User: The target is an LpdD-like chaperone-like domain-containing protein from Methanosarcinaceae.

Target sequence: MIQITRKVGRAELILDAKKLGNDYLLTLMGGKEHAGAVAVGVFDEKSQRASSSVISLPGHREEQIALQGARHVSKATRQTTVFIVGIHLDDITPEEIRDTISVSDEMVKSFITFYERSNNTVGEKK

Starting minibinder sequence: MSELREVEREVERKIKEAEELIRELEGIKFIVLPLEFKYGGEQLSIRFTKEVKNDEESIEEVRKFYKVAGEVILEDIKKLKKKEEEKKQ

A model of the two together, with the target as the first chain:
Amino acid sequence: MIQITRKVGRAELILDAKKLGNDYLLTLMGGKEHAGAVAVGVFDEKSQRASSSVISLPGHREEQIALQGARHVSKATRQTTVFIVGIHLDDITPEEIRDTISVSDEMVKSFITFYERSNNTVGEKK
Amino acid sequence: MSELREVEREVERKIKEAEELIRELEGIKFIVLPLEFKYGGEQLSIRFTKEVKNDEESIEEVRKFYKVAGEVILEDIKKLKKKEEEKKQ
Repeated sequence: MIQITRKVGRAELILDAKKLGNDYLLTLMGGKEHAGAVAVGVFDEKSQRASSSVISLPGHREEQIALQGARHVSKATRQTTVFIVGIHLDDITPEEIRDTISVSDEMVKSFITFYERSNNTVGEKK
Repeated sequence: MSELREVEREVERKIKEAEELIRELEGIKFIVLPLEFKYGGEQLSIRFTKEVKNDEESIEEVRKFYKVAGEVILEDIKKLKKKEEEKKQ
């Protein structure tokens, strides 16, 4: 299990990642914790491509984060990824929305970098 | 430049701390390994939970995880510095 935290202004974003068998469960939460969007990323070994699907509850901002993140993580890990995103800040400004999306994308990339560099030699079978 | 040295120094400190802990373990344990850094009023943190025991494999794996975590934090700090420079222009 790995947890990445970024505090930017009043926003504190927490990305948790754990293995679920061979698959991955990621959650990204900020402000009032909730399940805003749930995405599943899959990797196709034959095509070497990842794709994702998302189910959104009311609200559209988490949908993009969840959809893209699940696909990127599945591409990097070659495994199924479940990615749950819930970000809510009262009276969020347009600048805060942009920063939140940007930092969320950075945090997913940070996880992928951590996974690739730590698991290329160790995360393979023992 | 000074952030690079600060991150590297902190990573080395955390590695030595973790190695000392692992060398005293009996049996298999789950331990939490944090790396935290502050820059410009922002906090950057990576925590990982690892199953370890008193052997060289566990020590080497923890050393690798901390070094990678440090690299990730440093990249984030560099992005924050770039944003600060752009705002001053």

Expert: None of these binders has been made or tested, and all structures and binding effects are predictions.

User: The binder's Leu44, on its second strand, rests against target Arg6. If it acquires Leu44→Ala, which way does binding move?

Expert: Downward, by prediction, so the starting design remains the parent. Alanine still touches Arg6, but probably covers less of the arginine's long aliphatic stem.

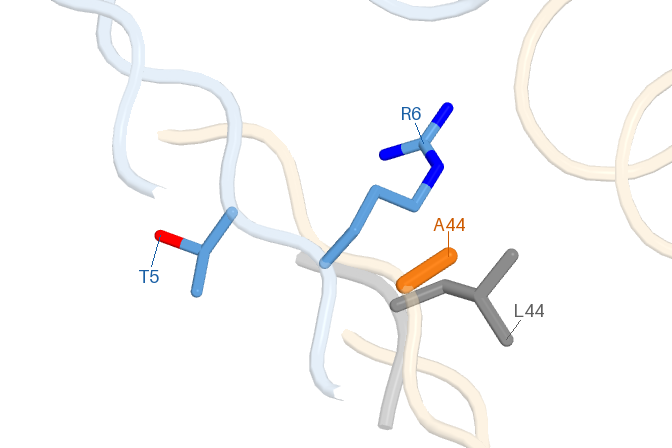
Leu44→Ala beside target Thr5 and Arg6, with the old side chain gray, the new one orange and target residues blue. In every panel, a dashed line is a polar contact in that particular model; only those that persist from model to model count as bonds in the text.

User: Lys79, on the binder's second helix, only grazes target Glu106. After Lys79→Val, does binding go down?

Expert: No, it is predicted to go up, and this variant becomes the parent. Valine packs against Glu106, and a compact nonpolar group may sit there more steadily than a flexible lysine. The gain comes even though binder Lys83 now lies near the similarly charged target Arg6.

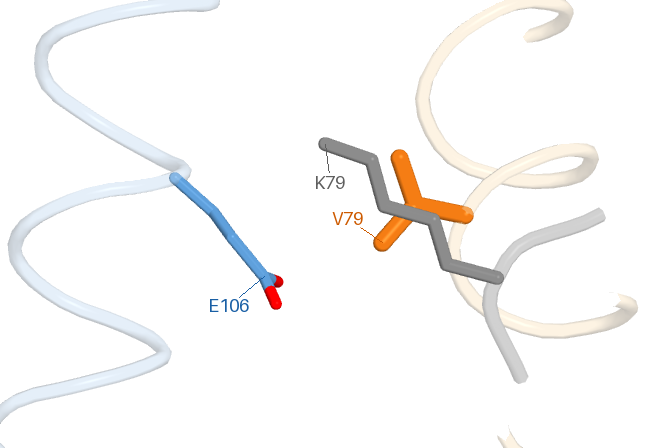
Lys79→Val with target Glu106.

User: Ile46, on the binder's strand, lies against target Ile2 and Ile4. Does Ile46→Thr undermine what the parent does well?

Expert: Yes, predicted binding falls sharply. Threonine keeps Ile2 but loses Ile4, and the salt bridge from binder Glu42 to target Arg6 disappears. A smaller, polar side chain is probably a poor partner for these greasy isoleucines.

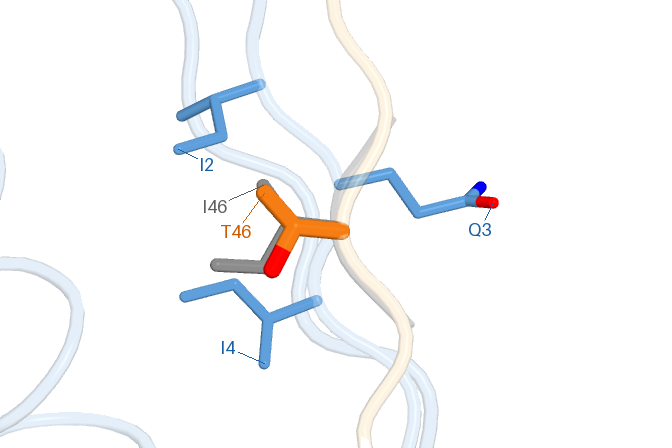
Ile46→Thr with target Ile2, Gln3 and Ile4.

User: Ser2, in the binder's first helix, has no steady target contact. Would ordering Ser2→Glu give me a better binder?

Expert: No, an equivalent one is expected, so the parent stays. Glutamate finds no partner either, presumably because the position is too far from the target.

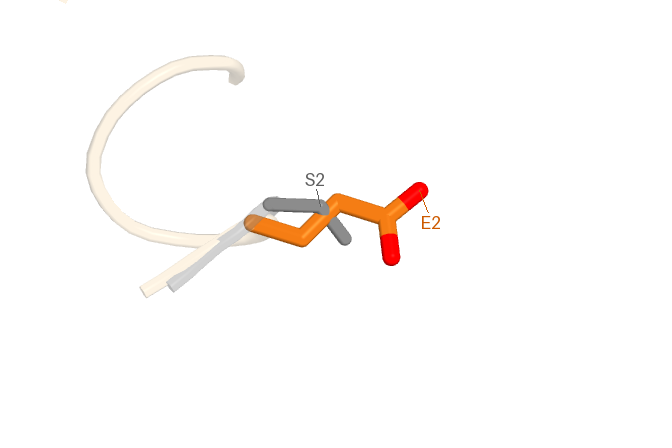
Ser2→Glu, with no target residue close enough to draw.

User: Val68, on the binder's second helix, packs against target Phe114 and Arg117. Suppose the parent acquires Val68→Leu: where does binding go?

Expert: Steeply downward, in the prediction. The binder has no reliable placement on the target, so there are no new contacts to read. Leucine branches farther from the backbone than valine, and that shape may fit badly here.

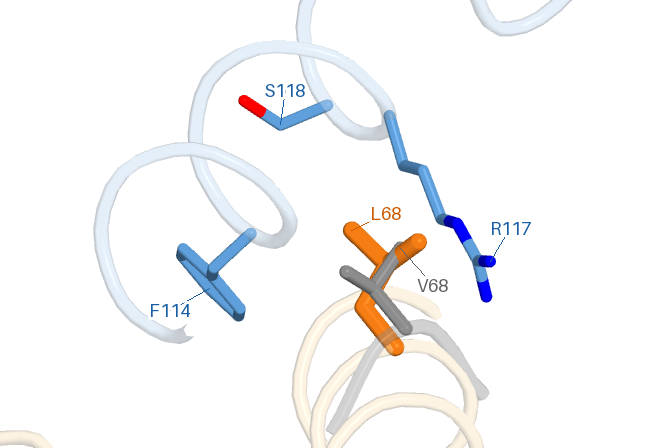
Val68→Leu with target Phe114, Arg117 and Ser118.

User: Farther along that helix, binder Leu80 just brushes target Arg6. Does binding drop after Leu80→Asp?

Expert: Yes, it is predicted to drop. Aspartate forms a salt bridge with Arg6, but also sits near the target's negative Glu106. That repulsion, along with the loss of a nonpolar side chain, may outweigh the new bridge.

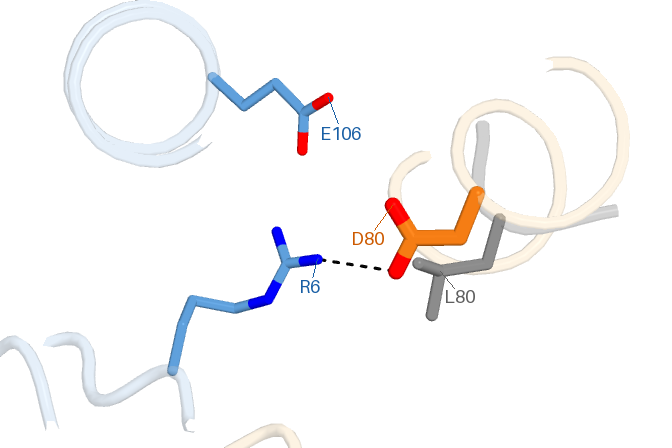
Leu80→Asp with target Arg6 and Glu106.

User: Binder Val72 sits against Ser110, Thr113 and Phe114 on the target's helix. Does Val72→His undercut the parent?

Expert: Yes, severely, according to the prediction, which yields no trustworthy bound arrangement. The likely reason is that a bulky, polar ring cannot fit where valine nestles between the helices.

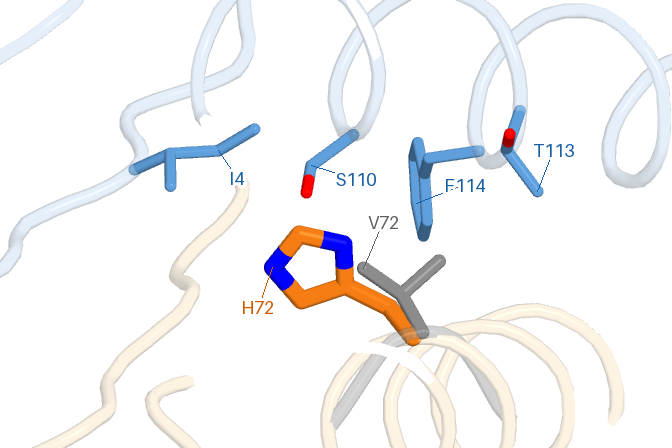
Val72→His with target Ile4, Ser110, Thr113 and Phe114.

User: Back at binder Val68, which touches target Phe114 and Arg117, would Val68→Tyr be a better binder to order?

Expert: No, a worse one by prediction. Tyrosine keeps both contacts and reaches target Ser118, as does binder Phe65. However, binder Phe48 loses target Met1 and Ile2, and binder Glu42 loses its bridge to target Arg6. The ring may shift the binder at its strand's expense. It fares less badly than the smaller leucine, so size alone cannot explain this position.

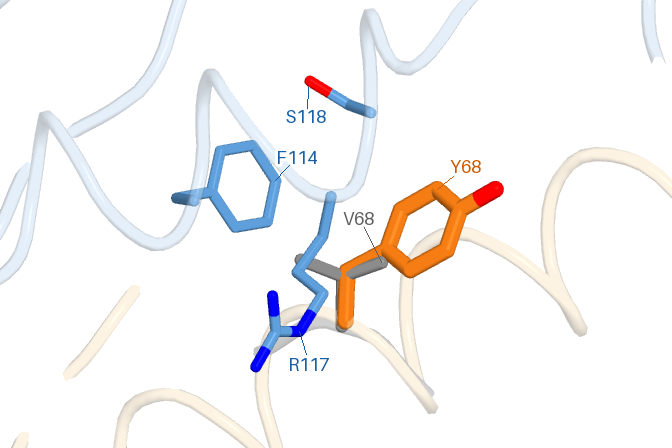
Val68→Tyr with target Phe114, Arg117 and Ser118.

User: Phe48, on the binder's strand, contacts target Met1 and Ile2. With Phe48→Met, which direction does binding take?

Expert: Upward, the prediction says, making this the new parent. Methionine packs on Ile2 without Met1, and binder Lys83 no longer lies close to target Arg6. A flexible nonpolar chain may settle against Ile2 more comfortably than a rigid ring, though the contacts do not establish that.

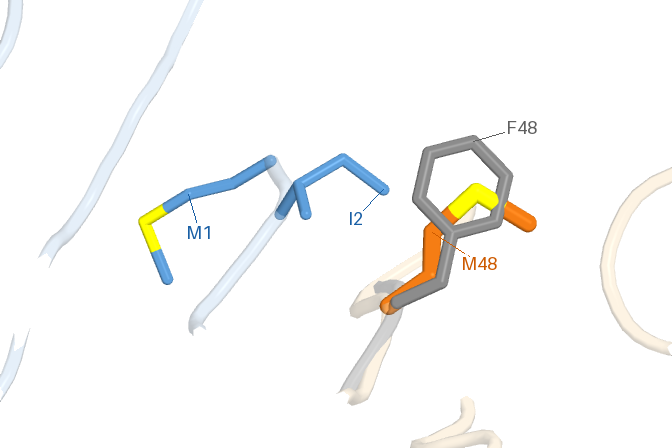
Phe48→Met with target Met1 and Ile2.

User: Binder Ser45 hydrogen-bonds to target Thr5, backbone to backbone. Does Ser45→Gln weaken binding?

Expert: No, predicted binding stays level, and the parent is unchanged. Glutamine makes the same bond, as one would expect of strand pairing that uses only main-chain atoms.

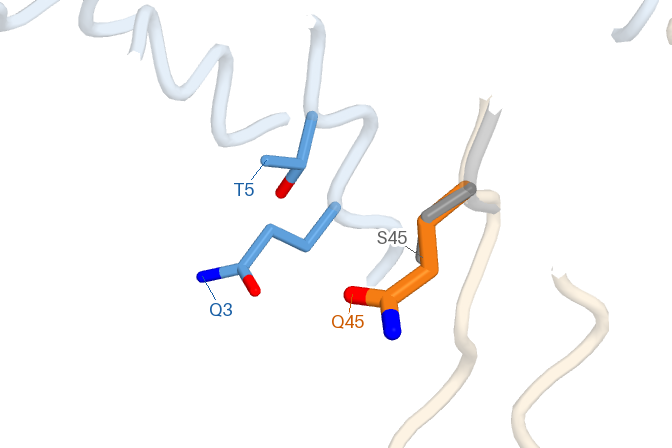
Ser45→Gln with target Gln3 and Thr5.

User: Asp76, on the binder's second helix, hydrogen-bonds to target Ser110. Does Asp76→Ala erode the parent's hold?

Expert: Yes, the modelled binding weakens. Alanine makes no lasting target contact and has no side-chain oxygen to accept the serine's hydrogen bond, which suggests that bond is useful.

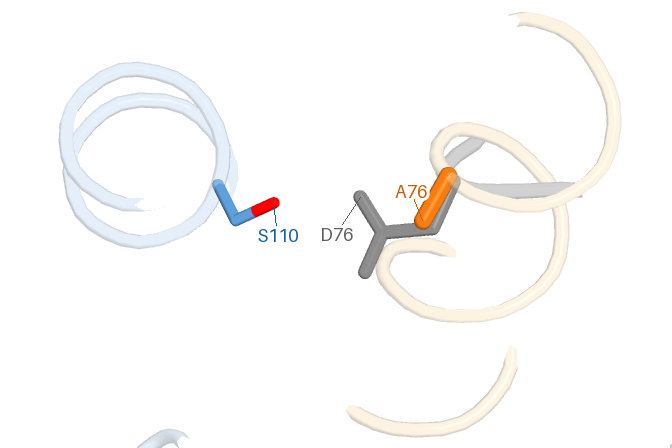
Asp76→Ala with target Ser110.

User: Binder Leu80 still only skims target Arg6. Would ordering Leu80→Ile get me a better binder?

Expert: Yes, a better one is predicted, and it becomes the parent. Isoleucine touches Arg6 just as lightly. Elsewhere, binder Gln43 gains packing on target Lys7, and binder Lys83 is near Arg6 again. The different branching may subtly reseat the binder, but the local contacts do not explain the gain.

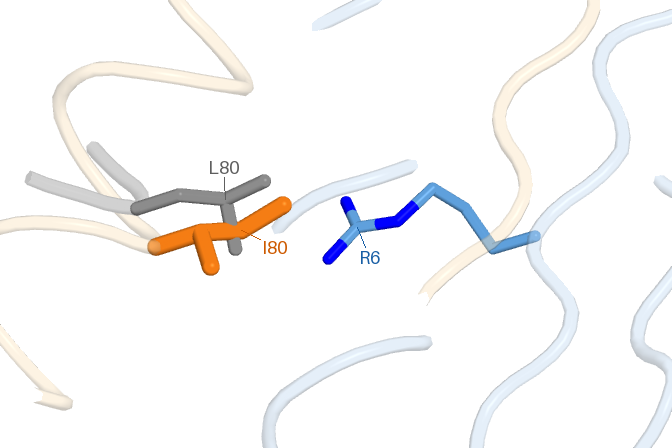
Leu80→Ile with target Arg6.

User: Consider binder Val72 again, against target Ser110, Thr113 and Phe114. If the parent takes on Val72→Tyr, how does binding move?

Expert: Far downward, by prediction. As with histidine, no dependable complex emerges. Both results suggest that this spot has too little room for a ring.

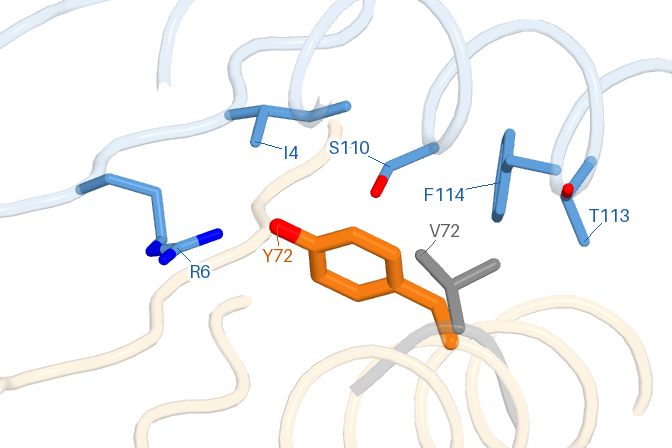
Val72→Tyr with target Ile4, Arg6, Ser110, Thr113 and Phe114.

User: Glu42, on the binder's strand, forms a salt bridge with target Arg6 and packs on target Val8. Does binding fall after Glu42→Arg?

Expert: Yes, a large fall is predicted. The new arginine holds no steady target contact, and binder Gln43 loses its packing on target Lys7. A new hydrogen bond from binder Lys83 to target Ser102 does not make up for this. Reversing the charge probably turns attraction to Arg6 into repulsion.

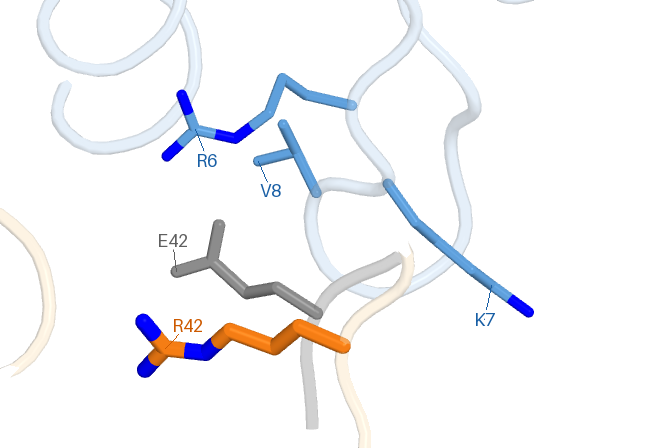
Glu42→Arg with target Arg6, Lys7 and Val8.

User: Binder Val68 still rests on target Phe114 and Arg117. Does Val68→Ile undermine the parent?

Expert: No, it is predicted to keep pace, so valine stays. Isoleucine preserves both contacts and adds target Ser118, with no clear benefit. Like valine, it branches at the beta carbon, which may be why it is tolerated where leucine and tyrosine are not.

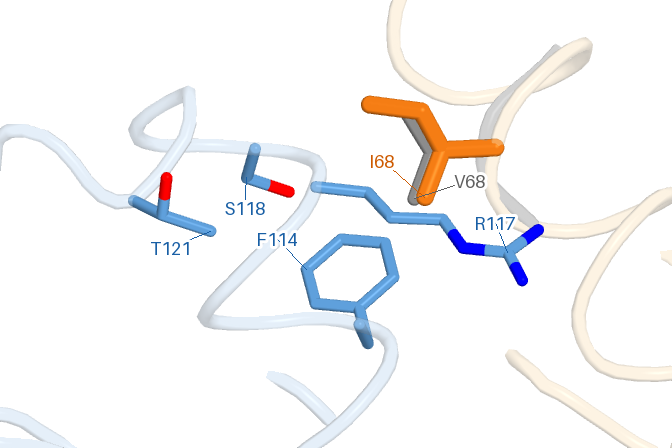
Val68→Ile with target Phe114, Arg117, Ser118 and Thr121.

User: Binder Gln43 packs on target Lys7 and pairs with its backbone. Is Gln43→Phe worth ordering for stronger binding?

Expert: No, the expected binding is about equal, and the parent stands. Phenylalanine keeps both interactions and also leans on target Thr5. The backbone pairing probably matters more here than the side chain does.

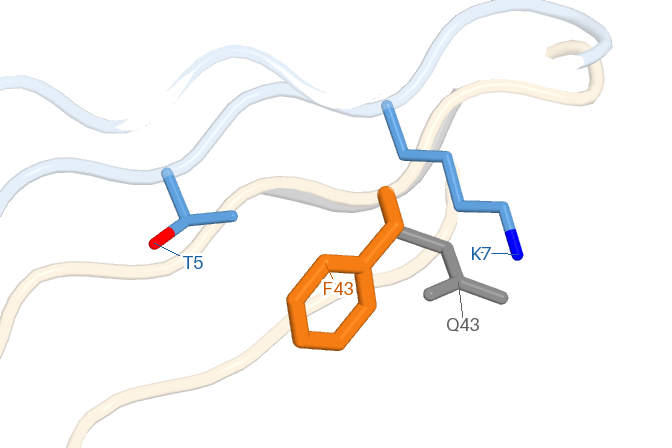
Gln43→Phe with target Thr5 and Lys7.

User: Val52, farther along the binder's strand, has no stable target contact. Which way would Val52→Pro send binding?

Expert: Downward, as computed. Proline makes no steady contact either, and binder Arg47 gains a hydrogen bond to target Gln3, so the contacts do not account for the loss. Proline lacks a backbone NH and may distort the binder's own strand.

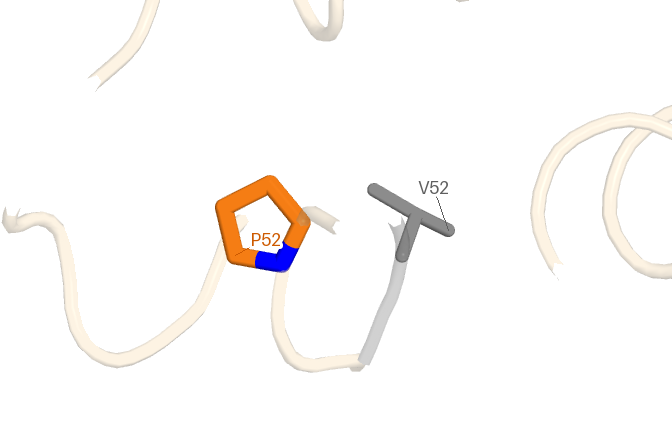
Val52→Pro, with no target residue near enough to draw.

User: Binder Arg47 pairs with the backbone of target Gln3 and packs against that residue. Does binding go down with Arg47→Leu?

Expert: No, it holds level in the prediction, so the parent is kept. Leucine retains both the pairing and the packing, suggesting that the positive charge contributes little.

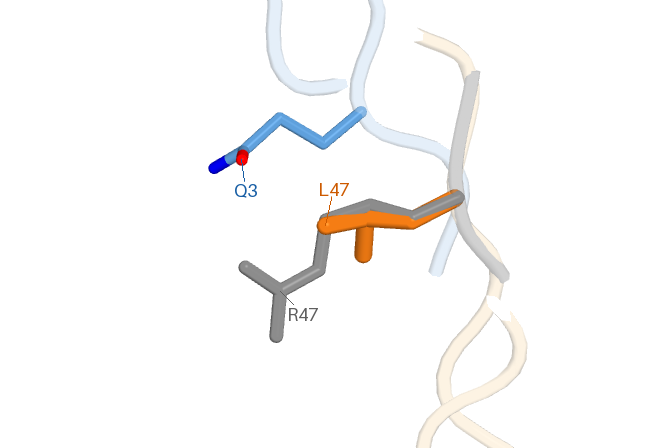
Arg47→Leu with target Gln3.

User: Which design is best overall?

Expert: The one carrying Phe48→Met + Lys79→Val + Leu80→Ile. It is predicted to bind far better than the starting design, and its interface is modelled with confidence.

Final sequence: MSELREVEREVERKIKEAEELIRELEGIKFIVLPLEFKYGGEQLSIRMTKEVKNDEESIEEVRKFYKVAGEVILEDIKVIKKKEEEKKQ

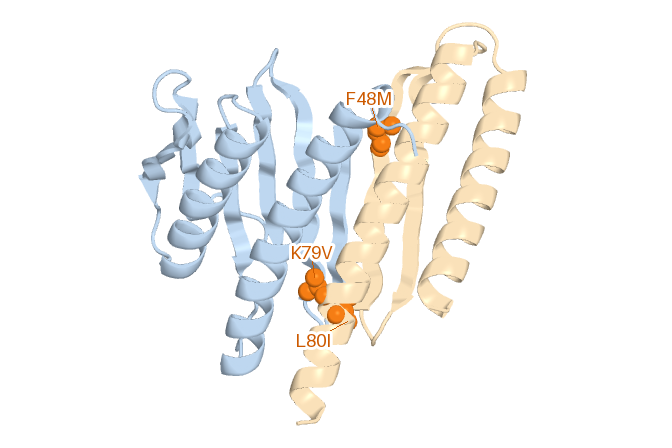
The whole final complex, with the target pale blue, the binder pale orange and the side chains that differ from the start as orange spheres.

User: What does this target want from a binder?

Expert: The predictions favor a strand that pairs with the target's first strand, beside a helix that lies along the target's helix from Glu106 to Thr121.

On the strand, binder positions 43, 45, 47 and 49 bond through their backbones to target Lys7, Thr5, Gln3 and Met1, and the first three tolerate the substitutions tried. The side chains between them are more demanding. The predictions favor a negative charge at 42 and leucine at 44, both against target Arg6, then isoleucine at 46 against target Ile4 and methionine at 48 against target Ile2.

On the helix, they favor compact, beta-branched nonpolar residues: valine or isoleucine at binder position 68 and valine at 72, both against target Phe114, valine at 79 against target Glu106, and isoleucine at 80. Binder Asp76 is worth keeping for its hydrogen bond to target Ser110. Binder Glu71 and Glu75 form salt bridges with target Arg117, though no variant probes their value.

The predictions disfavor rings at binder position 72, leucine or tyrosine at 68, a positive charge at 42, aspartate at 80, smaller side chains at 44, 46 or 76, and proline at 52. An added contact is no guarantee of stronger predicted binding, and preserving the close fit of strand and helix appears to matter more.